Student: How does a binder grip strands that expose greasy and aromatic side chains among charged ones? The target is a DUF6275 family protein from Weissella confusa: MDAQKFINKAKRHIEYKTDVYEDDQFVVWQSKFLQNNKALISWIGTGMILVDGVERNVDYVEATYDVDKDEFYFDWYAKEANEAVKL

The starting minibinder has 94 residues: MSLEEQEAALREKYAALLKWKTKMIKEKNPEQKPLMEAFIEELRRAGMPPEEVEKKAAEMRAGKKQVLKDNLADLRKFNQERLEEALEEARRNH

This is the structural model for those sequences.
């Protein structure tokens, strides 16, 4: 899929799932492999999705377009902890 | 409040929003590296030739600055568009 078309469709679905406006979403990275599109997308502010009726905070999503199946996959991630150390 | 005062308040509001959103995007930027490296490893596991993996990894690493730059440019564009919409609404209602 065209890279801009892929990103536009992914952002639209993310807004539907999380209520985070497309304008507040940004691409962390994107690439192609074997004609499939893949991108890591994040957003400004808090994102929430429903998992079996339970709200879960989400911070990133890995979006994939599978050209052979004509399907999108969304793998949702949440940051559990943050630490900075000198060793 | 005069229209001039309303427009000044709107410009100040959207300038503050742009500053805050810029800070948020930049703060998330360092968190990318482990996720990018995990994707590169997936390409290896999927059987992409090693030379092609290294070329793609170099492109992705070199492209991070441009991706951030593009994200900030989009943010400025959207912020300006929202400001112009707010200014038009204030003028219509005055």

Tutor: It lays two helices against them, and must cover the greasy patches while accommodating the polar groups. All structures and binding outcomes here are predicted by computer, not measured.

Student: How would you categorise P30A with V67L?

Tutor: Affinity-enhancing in the prediction, so this mutant becomes the incumbent. In helix 2, valine only grazes target V27 and V28, whereas the longer leucine rests against V27 and W29. Better hydrophobic coverage may help, but P30A, without steady contact in helix 1, could also contribute.

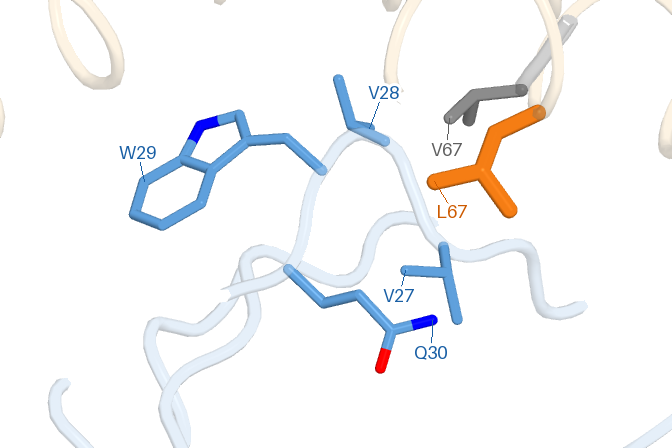
V67L beside target V27, V28, W29 and Q30, with the old side chain gray, the new orange and target residues blue. These views use one predicted model apiece and draw its polar contacts as dashes; the text follows the consensus of the predictions, so the two can differ.

Student: Does K21P with F39E impair binding?

Tutor: Yes, predicted binding is severely impaired, and the pose changes. In helix 1, position 21 trades target I44 for F26, while 39 loses W29, S31 and K38. Proline can disrupt a helix and glutamate cannot replace a greasy ring, so either could be responsible.

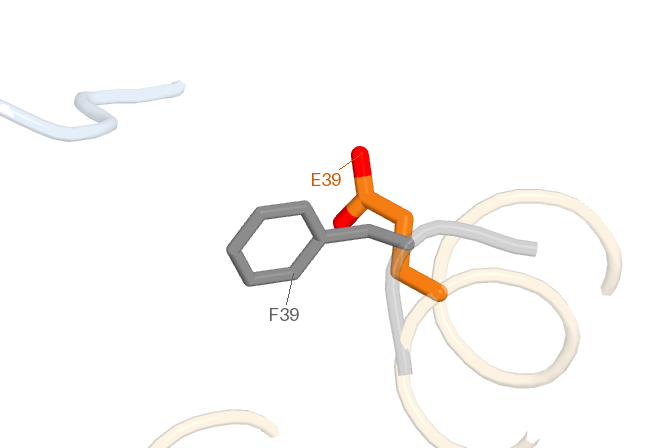
F39E, with the old binder laid onto the new pose and no target residue near enough to draw.

Student: If the incumbent acquires M24K and L67N, which way would binding move?

Tutor: Far downward, the prediction says. The binder shifts: position 24 in helix 1 leaves target I44 for D19 and a salt bridge with E55, and N67 has no steady partner. Removing two hydrophobic contacts probably outweighs the new bridge.

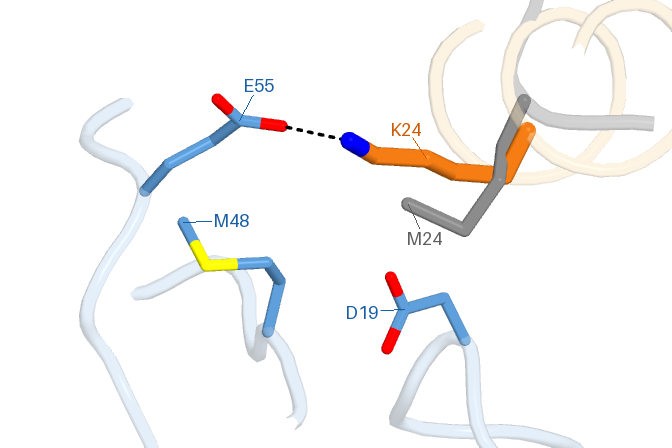
M24K near target D19, M48 and E55, with the old binder laid onto the new pose.

Student: Where does E52L with F78K land relative to the incumbent?

Tutor: Above it in the prediction, and it takes over. Both sit in helix 2. Phenylalanine only brushes target D23, while lysine forms a salt bridge and a backbone hydrogen bond with it. Charge pairing is a plausible reason, though L52, without steady contact here, may contribute.

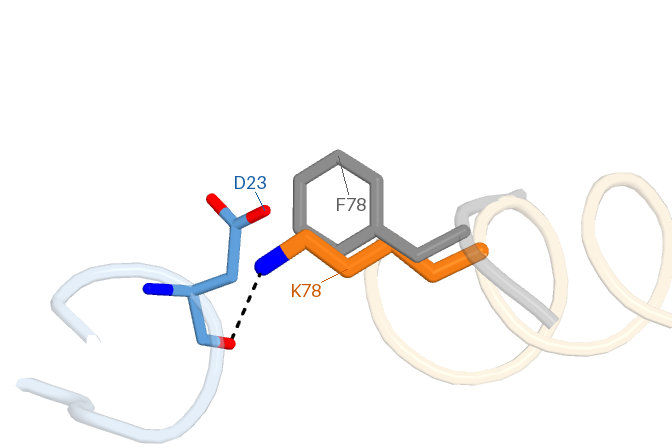
F78K beside target D23.

Student: Does E31N with K56F hurt binding?

Tutor: Yes, it is predicted to hurt. Position 31 in helix 1 loses its salt bridge to target K79. Position 56 in helix 2 exchanges hydrogen bonds to target S31 and the K32 backbone for contact with F33. Either polar loss might matter.

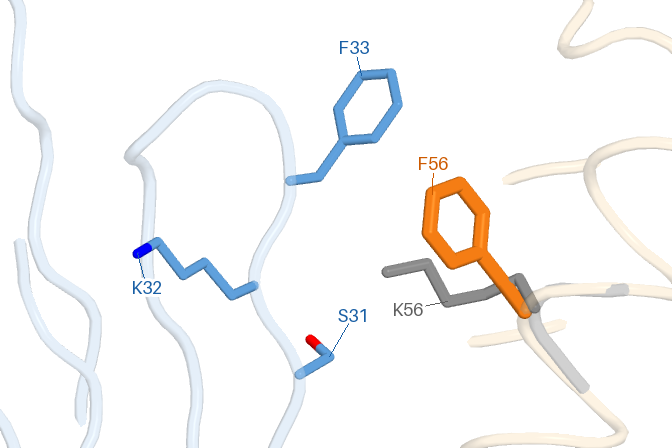
K56F beside target S31, K32 and F33.

Student: What category does L35N fall into?

Tutor: Affinity-enhancing, as modelled, making it the new incumbent. In helix 1, leucine only skims target W29 and L40. Asparagine fits against both and hydrogen-bonds to W29 and E62. Its amide seems to suit this partly polar spot, although some hydrogen bonds elsewhere disappear.

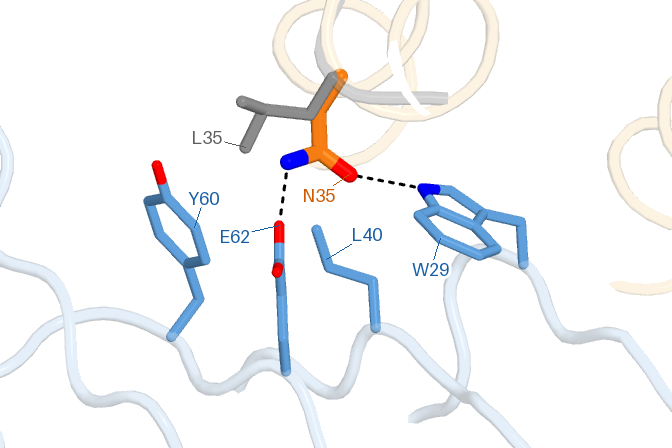
L35N among target W29, L40, Y60 and E62.

Student: Is binding impaired by K28D?

Tutor: Yes, heavily, in the prediction. This helix 1 lysine lies against target F26 and W43 and hydrogen-bonds to the W43 backbone. Aspartate keeps F26 and bonds with S42 and K79, but loses W43, while binder N35 loses W29. Lysine's reach and positive tip probably fit better.

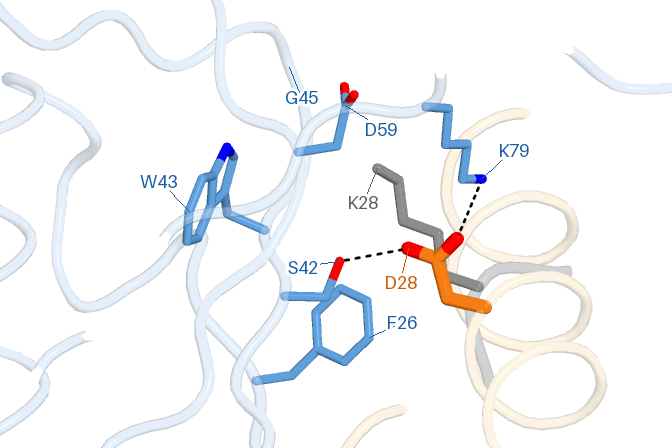
K28D among target F26, S42, W43, G45, D59 and K79.

Student: Which way would M36Q move binding?

Tutor: Downward, as computed. Both side chains touch target W29 from helix 1, so that contact alone doesn't explain it. A polar amide is probably a poorer cover for the ring than methionine.

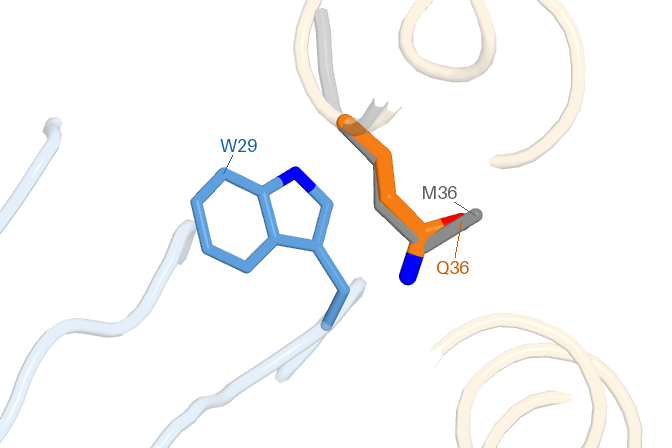
M36Q beside target W29.

Student: Where does W20V land?

Tutor: On par in the prediction, so the incumbent stays. The helix 1 tryptophan touches target I44 and the smaller valine doesn't, suggesting that this contact is dispensable.

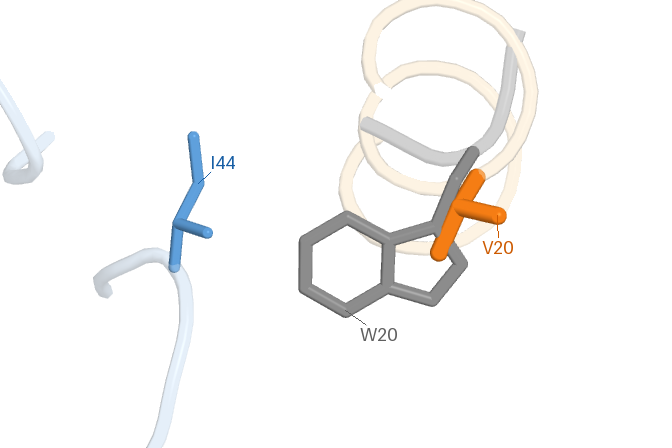
W20V near target I44.

Student: Does M36L with K56Q hurt?

Tutor: No, predicted binding is essentially unchanged, and neither is kept. Leucine maintains hydrophobic contact with target W29. Glutamine loses the hydrogen bonds to target S31 and K32, so these appear less important than they look.

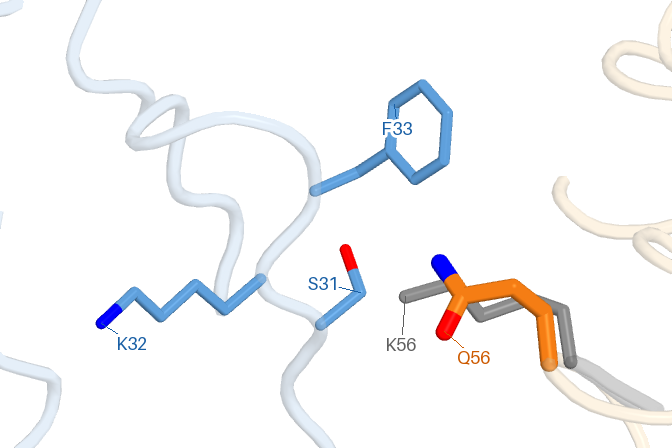
K56Q beside target S31, K32 and F33.

Student: How would you classify K28I with F39W?

Tutor: Strongly affinity-reducing by prediction, with no reliable placement of the binder, so new contacts are unknown. Isoleucine cannot make lysine's side-chain hydrogen bond to the target W43 backbone, and tryptophan may crowd phenylalanine's place by target W29, S31 and K38.

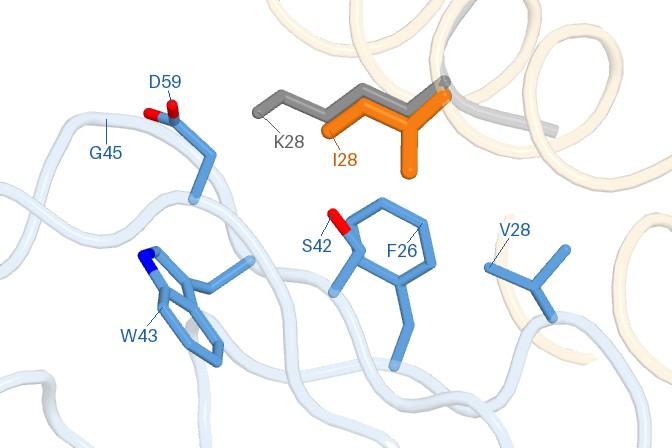
K28I laid onto the earlier pose, near target F26, V28, S42, W43, G45 and D59.

Student: Does E31M with L52E impair binding?

Tutor: Yes, the prediction is weaker. Methionine still touches target K79 but cannot form a salt bridge. Binder L52 rests against target F33 in the incumbent, and reverting to glutamate loses that contact. Either loss could account for it.

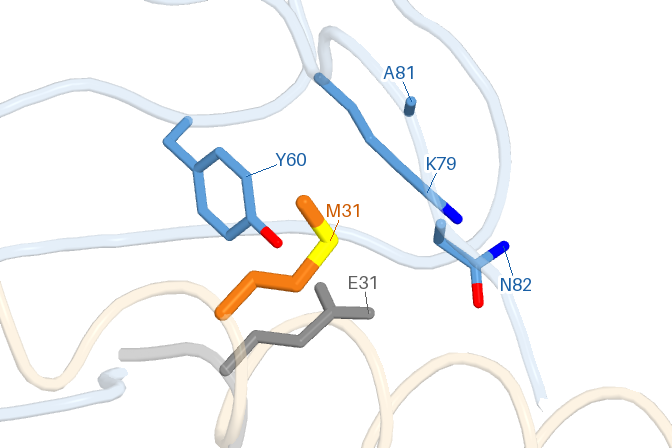
E31M near target Y60, K79, A81 and N82.

Student: Suppose the incumbent acquires E31I and N35T. Which way does binding go?

Tutor: Down, according to the prediction. Isoleucine gives up the bridge to target K79, and threonine keeps target W29 but loses E62 and L40. Replacing binder E31 has again accompanied a decline, though always alongside another change.

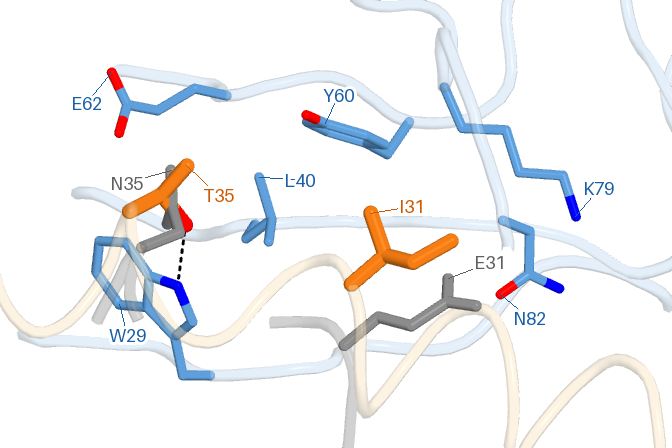
N35T and E31I near target W29, L40, Y60, E62, K79 and N82.

Student: Where does R82Q stand against the incumbent?

Tutor: Level with it, as modelled, and it isn't adopted. This helix 2 arginine only grazes target D23 and glutamine has no steady contact, so there seems little to lose.

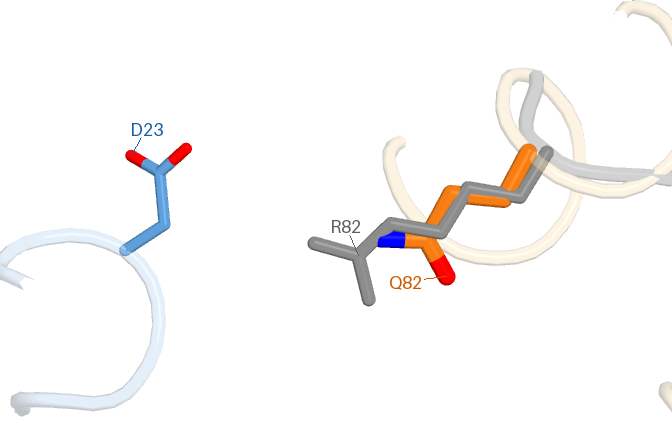
R82Q near target D23.

Student: Does N35G with K78R hurt binding?

Tutor: No, predicted binding stays about the same, and the incumbent remains. Glycine loses the hydrogen bonds to target W29 and E62. Arginine still touches target D23, with a backbone hydrogen bond in place of the salt bridge. The contacts don't explain this tie well: arginine may compensate, or part of L35N's benefit may come from removing leucine.

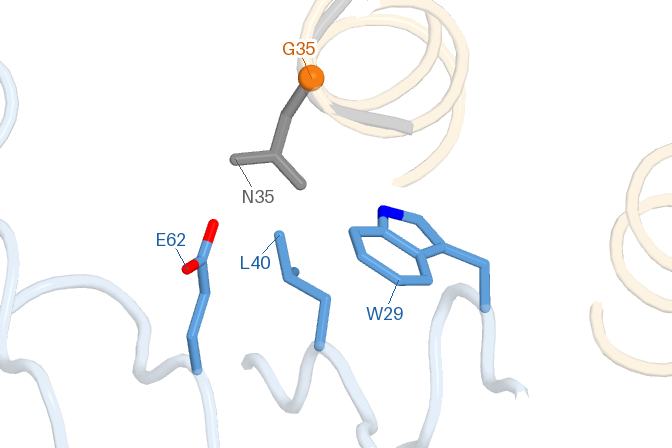
N35G near target W29, L40 and E62.

Student: What category fits M60Y?

Tutor: Strongly affinity-reducing in the prediction. From helix 2, methionine nestles against target W29 and S31. Tyrosine only brushes target Q30 and S31, and binder N35 loses its hydrogen bonds. The rigid ring probably cannot fit where the flexible chain does.

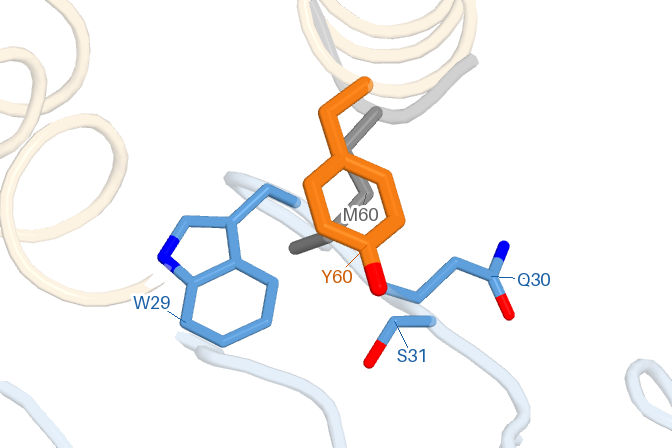
M60Y beside target W29, Q30 and S31.

Student: Does M36R with R82Y impair binding?

Tutor: Yes, predicted binding collapses, leaving no trustworthy pose. Position 82 hardly engages target D23 and tolerates glutamine, so I suspect the charge replacing methionine against target W29, though tyrosine isn't cleared.

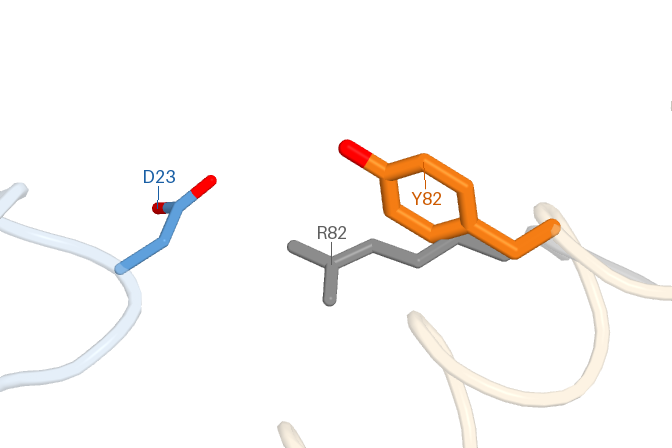
R82Y laid onto the earlier pose, near target D23.

Student: Which design is best overall?

Tutor: The incumbent with P30A, L35N, E52L, V67L and F78K. It is predicted to bind far better than the start, with a confidently modelled interface: MSLEEQEAALREKYAALLKWKTKMIKEKNAEQKPNMEAFIEELRRAGMPPELVEKKAAEMRAGKKQLLKDNLADLRKKNQERLEEALEEARRNH

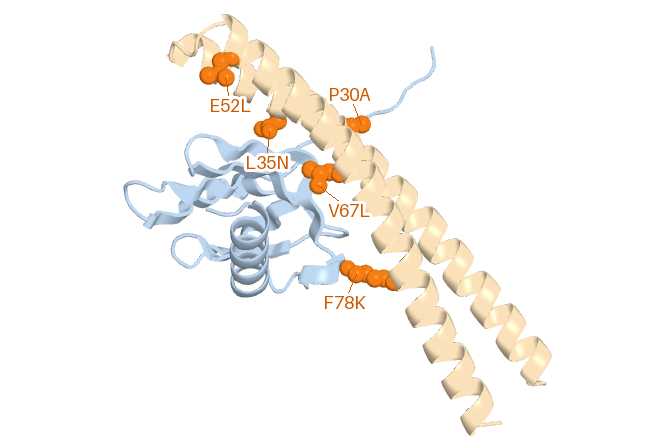
The whole final complex, with the target pale blue, the binder pale orange and side chains differing from the start as orange spheres.

Student: So what does this target want?

Tutor: The predictions favor hydrophobic coverage of target W29: methionine or leucine at binder position 36, methionine at 60 and, judging from paired changes, phenylalanine at 39 and leucine at 67. They favor lysine at 28, reaching target F26 and W43, and asparagine over leucine at 35, although glycine ties when paired with K78R.

Around that core, with less certainty, they favor glutamate at 31 for target K79, a positive side chain at 78 for D23, and leucine at 52 for F33. Binder positions 20, 56 and 82 tolerate the milder outcomes of valine, glutamine and glutamine respectively. The predictions argue against polar or charged residues at 36, tyrosine at 60, aspartate at 28, and trading away hydrophobic contacts for a new salt bridge.